Side-Chain Substitutions in a Minibinder Against a DUF6878 Family Protein

A tryptophan on a β-strand offers the largest ring in this site on a DUF6878 family protein from Burkholderia thailandensis. The site also takes in an acidic helix and loops containing glycine. The binder is a 67-residue, four-helix protein. All structures here are computer models, and every effect on binding is predicted from them rather than measured.

Target sequence: MTPGPVAAARSPKSDPILEHNRSVLLEALRQAGACRALISYSGYGDSGNENEVHVFDGEGQDIPAHADVTVAEPSATFVDGRWDRRQVEASMPLRDALSDFADRAVDLHHAGYENNEGGEGEVILDCAANSVRIEHRDFYVESYSTETEL

Starting binder: GREEFRERLEEYKQRLDGMDEEEQMKFIARLMNNRLGSSSIVRKLARWLEKREFREVREFLREVFFQ

Backbone model:
Amino acid sequence: MTPGPVAAARSPKSDPILEHNRSVLLEALRQAGACRALISYSGYGDSGNENEVHVFDGEGQDIPAHADVTVAEPSATFVDGRWDRRQVEASMPLRDALSDFADRAVDLHHAGYENNEGGEGEVILDCAANSVRIEHRDFYVESYSTETEL
Amino acid sequence: GREEFRERLEEYKQRLDGMDEEEQMKFIARLMNNRLGSSSIVRKLARWLEKREFREVREFLREVFFQ
């Protein structure tokens, strides 16, 4: 008998906008003189907080990174009673694009994290490693039951 | 900061409560397409609305933001 529960990791989720923007953002960060970007997110009670965006150079200094970047974004227009949905390119400040990227990535992998006690985490873009990862934390309430007979 | 962000988010929620479904979808699309303010507000607003809606608005939000 093969194992009852599935022990294998699930296939990675994918998103064309995330895949495109990942490459664009890593390159934009390198061109701004950065080696790493860190986007902190948090939320609870079916709500969220403003992300904190930090861009670091190779010496660990937080740098301004004022450049604009062109990224892929969803677009939806209501025409003649129908929604016309497209992917478009949009130019925006790099920090805004990083925040957008983090929100989309977190929604894809940790949808609903804001429910109840919520959660928090960081999205980390590492230019040298050419990698992007999410470090996520879910919060919960644990109860401890006792019984006393009278 | 975070206080201003959450106040803006609550303001948008109140406006959406006064709208019908078509108006809600158009409002979200306008915020998204014009990138007014932080896009983080738009995504968080969409998540809040998606959880409380059950018809056309929910499907719209899922296709645009949440797949």
């Amino acid at each position: 008998m093969t194992p009852g529960p599935v022990a294998a990791a699930r296939s990675p989720k994918s998103d064309p906008i995330l895949e495109h923007n990942r490459s664009v953002l890593l390159e934009a960060l390198r061109q701004a003189g950065a080696c790493r970007a860190l986007i902190s997110y948090s939320g609870y009670g079916d709500s969220g907080n403003e992300n904190e965006v930090h861009v670091f150079d190779g010496e660990g200094q937080d740098i301004p990174a004022h450049a604009d970047v062109t990224v892929a974004e969803p677009s939806a227009t209501f025409v003649d009673g129908r929604w016309d949905r497209r992917q478009v390119e949009a130019s925006m400040p790099l920090r805004d694009a990083l925040s957008d990227f983090a929100d989309r990535a977190v929604d894809l992998h940790h949808a609903g994290y804001e429910n109840n006690e919520g959660g928090e985490g960081e999205v980390i873009l590492d230019c040298a490693a050419n990698s992007v990862r999410i470090e996520h934390r879910d919060f919960y309430v644990e109860s401890y039951s006792t019984e006393t007979e009278l | 900061g975070r206080e201003e962000f959450r106040e803006r988010l609550e303001e948008y929620k109140q406006r959406l409560d006064g709208m019908d479904e078509e108006e809600q979808m158009k409002f979200i699309a306008r915020l998204m397409n014009n990138r007014l303010g932080s896009s983080s507000i738009v995504r968080k607003l969409a998540r809040w609305l998606e959880k409380r809606e059950f018809r056309e608005v929910r499907e719209f939000l899922r296709e645009v933001f949440f797949q």

Initially, binder helix 1 lies along the target's Gly48–Glu50 loop, and helix 3 faces target Asp100, Asp103 and Asp107. Helices 2 and 4 cover the strands bearing target Pro74, Ala76 and Trp83. Each variant alters the binder and is compared with the current lead, the best design so far.

Variant 1. Changing lysine 44 to phenylalanine, in helix 3, makes the modelled interaction much stronger. The lysine packs only against target Gly48, whereas the ring also reaches Ser47 and Glu114. Glycine leaves the backbone exposed, which probably suits a flat ring. Binder Leu9 and Lys13 also gain contacts with this loop. The variant becomes the current lead.

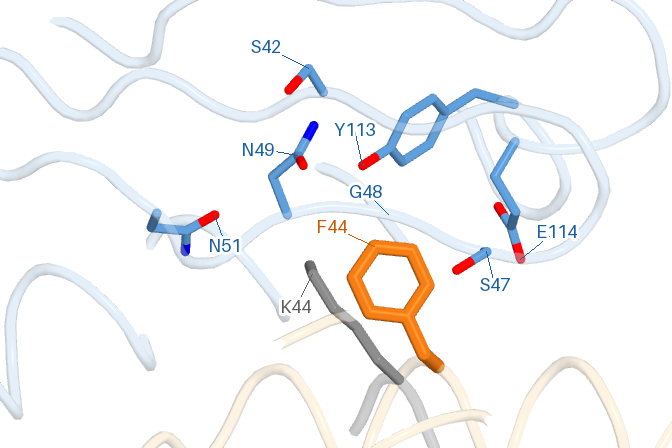
Lysine 44 (gray) to phenylalanine (orange), with target residues in blue, including Ser47, Gly48 and Glu114. These views use one predicted model apiece and draw its polar contacts as dashes; the discussion ignores those that don't recur across predictions.

Variant 2. Serine 40 to threonine, also in helix 3, is predicted to boost binding. Both residues hydrogen-bond to target Asn51 and Asp103, but threonine also packs against Asp103. Its extra methyl group seems to fill space without sacrificing the hydroxyl. The substitution is kept.

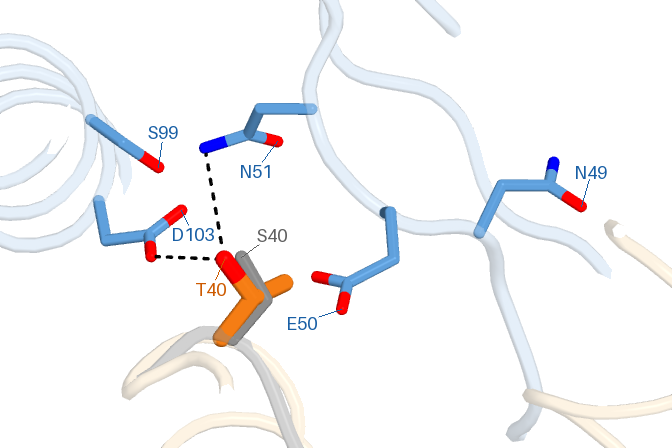
Serine 40 to threonine, beside target Asn51 and Asp103.

Variant 3. With arginine 6 to lysine in helix 1 and arginine 47 to alanine in helix 3, the binder is predicted to bind far worse. No reliable binding arrangement emerges. In the current lead, Arg6 hydrogen-bonds to target Asn49, and Arg47 forms salt bridges with Asp107 and Glu114. Alanine cannot pair with these acids, although either change could be responsible. Both are discarded.

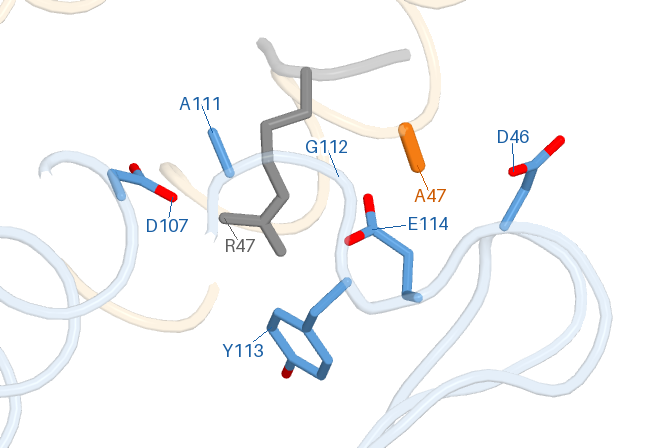
Arginine 47 to alanine, overlaid on the earlier pose near target Asp107 and Glu114.

Variant 4. Methionine 25 to proline, in helix 2, together with threonine 40 to glutamine, weakens the modelled interaction greatly. Met25 packs against target Trp83; proline only grazes it and tends to disrupt helices. Glutamine adds hydrogen bonds to the backbone of target Asn49 and Asn51, but these do not rescue the pair. The current lead stands.

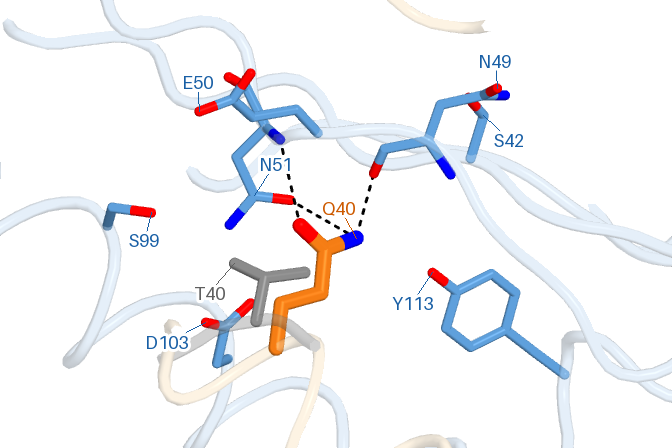
Threonine 40 to glutamine, among target Asn49, Glu50, Asn51 and Asp103.

Variant 5. Methionine 32 to lysine, in helix 2, is predicted to diminish binding. Methionine lies across target Pro74, Ser75 and Ala76, while lysine touches only Pro74, hydrogen-bonding to its backbone. A charged tip may be a poor fit for this largely nonpolar patch. Methionine stays.

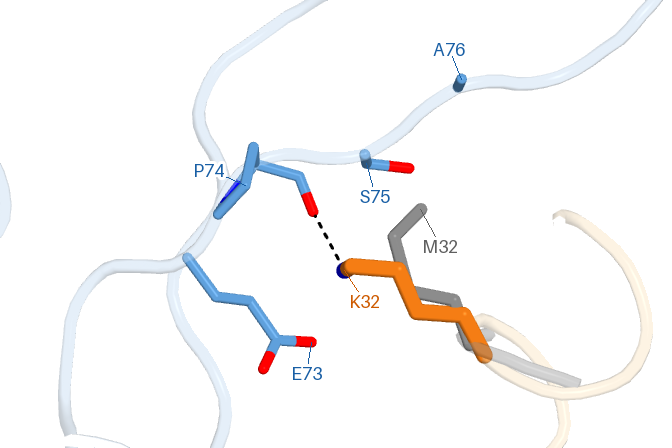
Methionine 32 to lysine, next to target Pro74, Ser75 and Ala76.

Variant 6. Replacing alanine 29 with serine, in helix 2, is predicted to be harmful. The alanine methyl rests on target Trp83, but serine makes no lasting contact, and binder Lys26 loses its packing on Phe78. The indole ring apparently prefers a nonpolar neighbor, so alanine is retained.

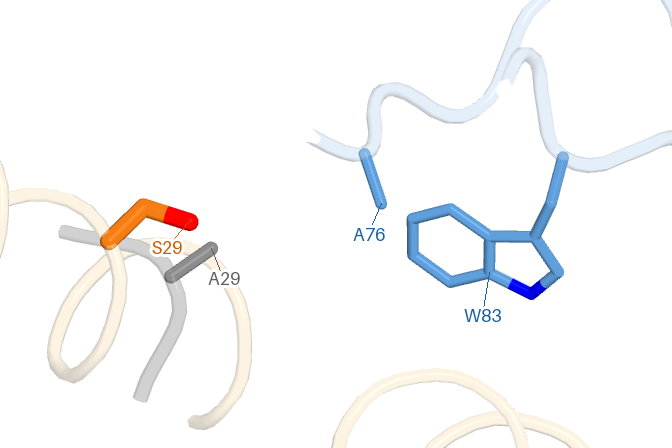
Alanine 29 to serine, with target Ala76 and Trp83.

Variant 7. Arginine 47 to leucine, combined with phenylalanine 60 to tryptophan in helix 4, is predicted to diminish binding sharply. The model cannot place the binder with confidence. Leucine lacks the charge that pairs with target Asp107 and Glu114, and tryptophan may crowd the space where Phe60 meets Ala76 and Trp83. Their effects cannot be separated, and neither is kept.

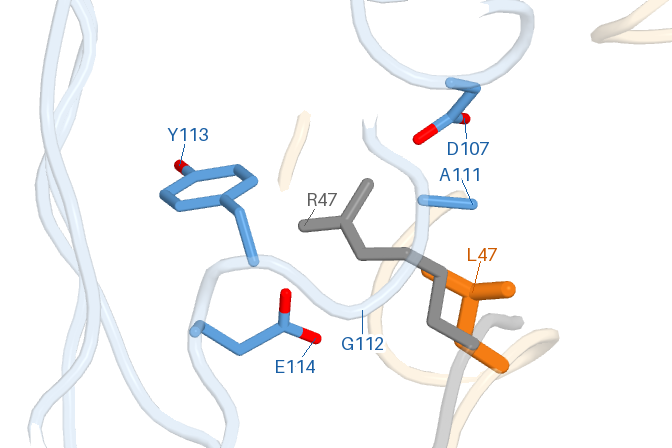
Arginine 47 to leucine, superimposed on the earlier pose beside target Asp107 and Glu114.

Variant 8. When phenylalanine 60 goes to methionine and valine 64 to phenylalanine, both in helix 4, the modelled interaction gets much weaker. Phe60 packs on target Ala76 and Trp83, and Val64 on Pro74, yet neither replacement holds a contact. Binder Met32 also loses the Pro74–Ala76 stretch. Hydrophobicity alone seems insufficient here without the matching shape. The pair is dropped.

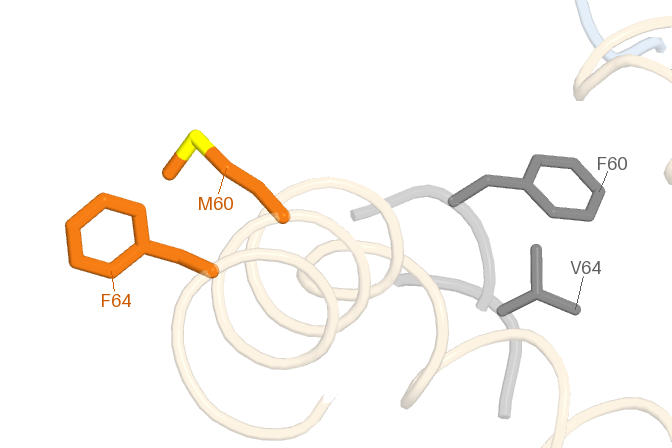
Phenylalanine 60 to methionine and valine 64 to phenylalanine, with the old binder overlaid on the new pose and no target residue near enough to draw.

Variant 9. Phenylalanine 5 to threonine, in helix 1, plus phenylalanine 44 to leucine is predicted to be very harmful. Phe5 spans target Gly48, Asn49 and Glu50, whereas threonine reaches only Asn49. Leu44 keeps the partners of Phe44, though perhaps with a poorer fit. Both rings leave the same loop at once, so their separate worth is unclear. Both are retained.

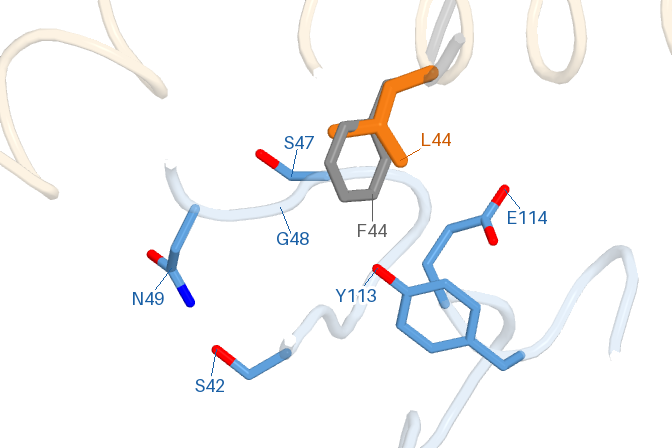
Phenylalanine 44 to leucine, facing target Ser47, Gly48 and Glu114.

Variant 10. A binder with phenylalanine 5 to histidine and methionine 25 to isoleucine is predicted to bind much worse. Histidine trades packing on target Gly48 for a hydrogen bond to its backbone, and isoleucine still touches Trp83. However, the binder shifts, and its Lys26 loses Phe78 and Trp83. Either substitution might cause the movement, and neither is adopted.

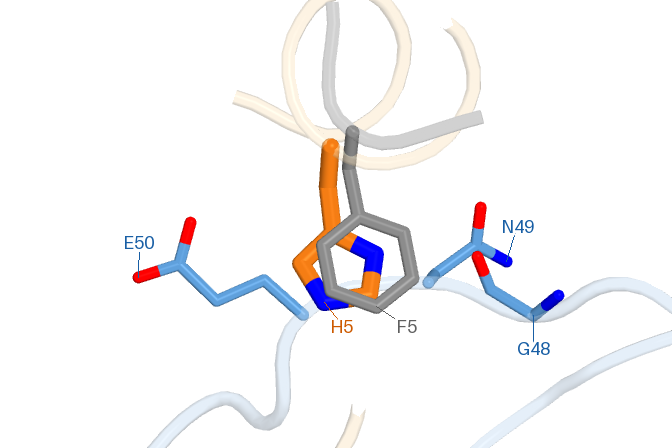
Phenylalanine 5 to histidine, along target Gly48, Asn49 and Glu50.

Variant 11. Arginine 35 to leucine, in the loop after helix 2, brings a large drop in predicted binding. No dependable pose is found. Arginine packs on target Met92 and forms salt bridges with Glu73 and Asp100, linking a strand to the acidic helix. Leucine can pair with neither acid, which probably explains the loss. Arginine remains.

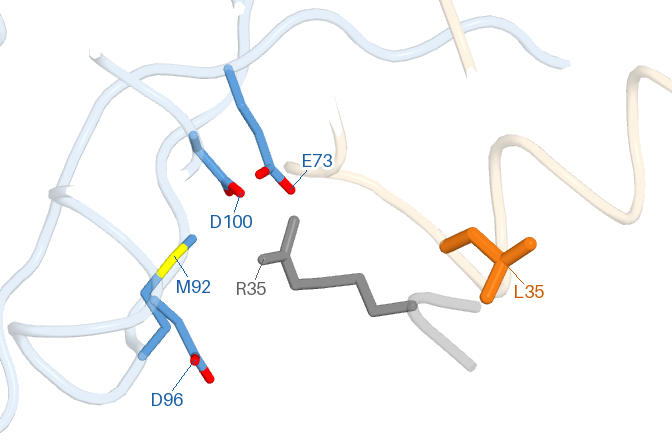
Arginine 35 to leucine, laid onto the earlier pose among target Glu73, Met92 and Asp100.

Variant 12. With glycine 1 to serine at the N-terminus and valine 64 to leucine, the modelled interaction gets stronger. Position 1 makes no stable contact in either form. Leucine extends the packing from target Pro74 to Ser75 and Ala76, which binder Met32 gives up. Its longer reach is a plausible cause, though it is not tested alone. Both substitutions enter the current lead.

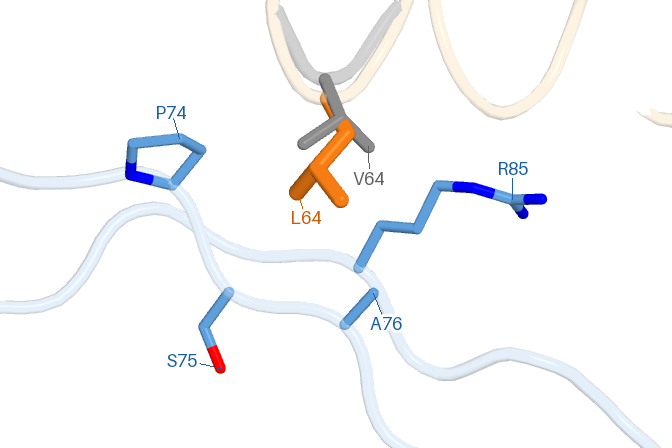
Valine 64 to leucine, against target Pro74, Ser75 and Ala76.

Variant 13. Isoleucine 41 to glutamate, in helix 3, is predicted to diminish binding. Neither residue has a steady target partner, so direct contacts do not explain the result. Nearby, binder Ser39 exchanges its hydrogen bonds to target Asp100 for one to Asp103. The added charge may disturb the binder's core or be repelled by the acidic target. Isoleucine stays.

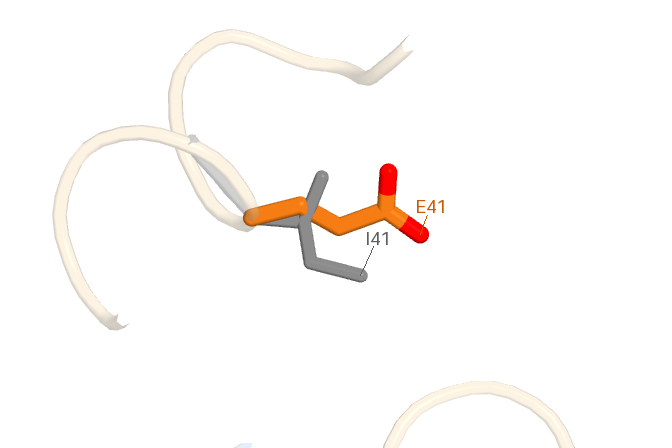
Isoleucine 41 to glutamate, with no target residue close enough to show.

Variant 14. Methionine 32 to lysine, now alongside Leu64, makes the modelled interaction weaker. Methionine has no persistent target contact in the current lead, while lysine gains a salt bridge with target Glu73 and a hydrogen bond to the Pro74 backbone. These gains do not explain the outcome; perhaps they fail to repay the cost of partly burying a charge. Lysine is again rejected.

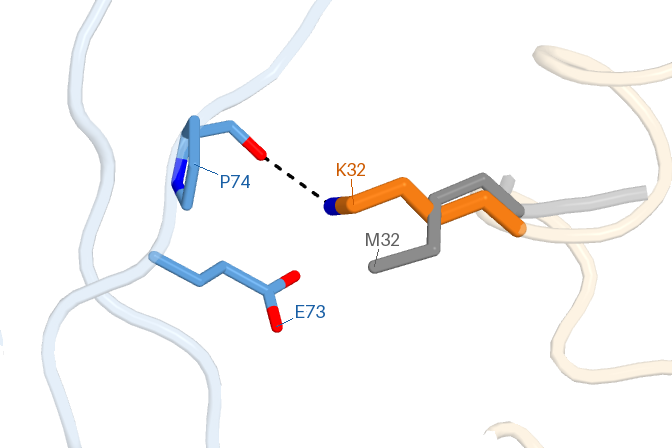
Methionine 32 to lysine, near target Glu73 and Pro74.

Variant 15. Threonine 40 to leucine is predicted to be severely harmful. The binder no longer settles into a credible pose. Threonine here hydrogen-bonds to target Ser99 and Asp103, and leucine brings extra bulk with no hydroxyl. The results with serine, threonine and glutamine are likewise consistent with a snug polar pocket. Threonine is kept.

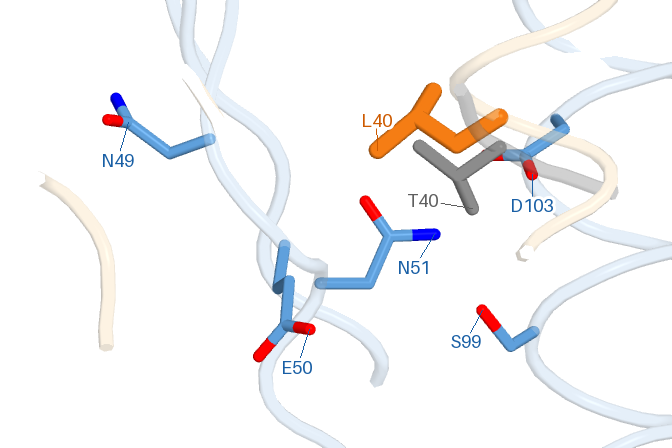
Threonine 40 to leucine, overlaid near target Asn51, Ser99 and Asp103.

Variant 16. Glutamate 22 to methionine, in helix 2, with phenylalanine 44 to glutamine, makes the modelled interaction far weaker. Methionine packs on target Phe78, which glutamate merely brushes. Glutamine replaces the ring's packing on Ser47, Gly48 and Glu114 with a hydrogen bond to the Gly48 backbone, and binder Leu9 and Lys13 lose the loop. Given variant 1, removing the ring is the likelier cause. Neither change is kept.

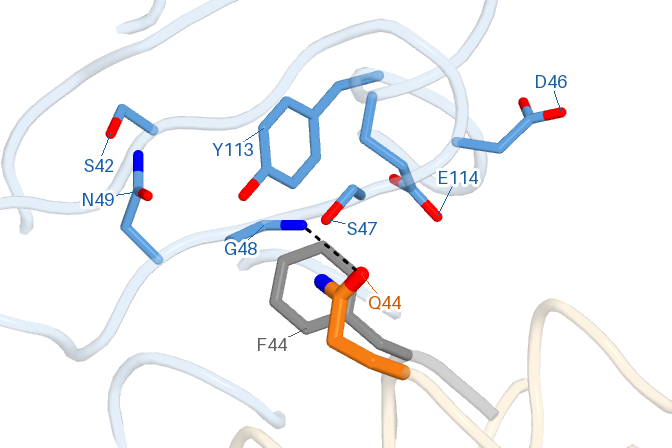
Phenylalanine 44 to glutamine, beside target Ser47, Gly48 and Glu114.

Variant 17. Glycine 37 to alanine, in the loop before helix 3, and serine 39 to glycine, at that helix's start, are together predicted to boost binding. Position 37 loses its faint contact with target Asp96, and position 39 its hydrogen bonds to Asp100. Binder Ser38 gains a hydrogen bond to Glu50, while other contacts come and go. The contacts give no clear explanation, though the turn may sit more comfortably. Both are carried forward.

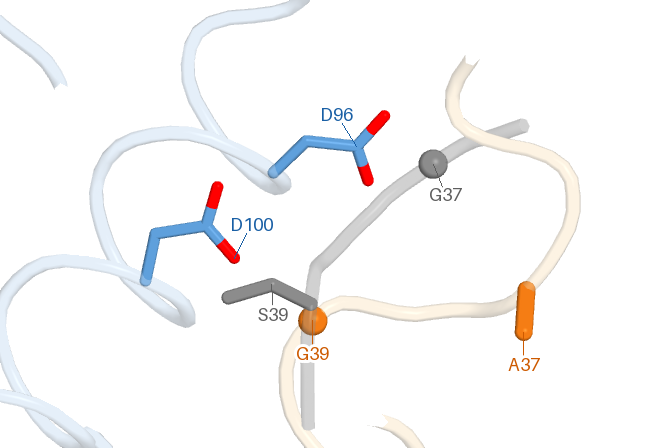
Glycine 37 to alanine and serine 39 to glycine, with target Asp96 and Asp100.

Variant 17 is the best design overall. It carries Ser1, Ala37, Gly39, Thr40, Phe44 and Leu64, has a confidently modelled interface, and is predicted to bind far better than the starting binder.

Final binder: SREEFRERLEEYKQRLDGMDEEEQMKFIARLMNNRLASGTIVRFLARWLEKREFREVREFLRELFFQ

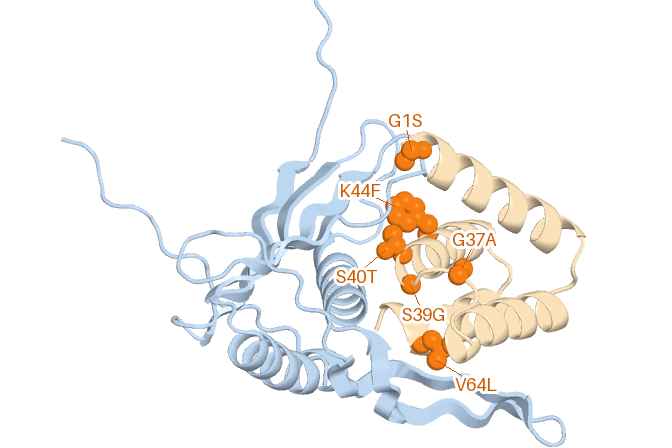
The final complex, with the target pale blue, the binder pale orange and the substituted side chains as orange spheres.

Against the target's Ser47–Glu50 loop, the predictions favor phenylalanine at binder position 44 and, less certainly, position 5. Over target Pro74, Ala76 and Trp83, they favor well-fitted nonpolar residues: Ala29 and Met32, with Met25, Phe60 and Leu64 supported only by paired substitutions. For the target's acids, they favor a small hydroxyl-bearing residue at position 40, preferably threonine, and arginine at 35 and probably 47. They argue against bulk at 40, leucine at 35, a hydroxyl at 29, lysine at 32 and glutamate at 41. Where a new hydrogen bond replaces nonpolar packing, the predictions generally favor keeping the packing.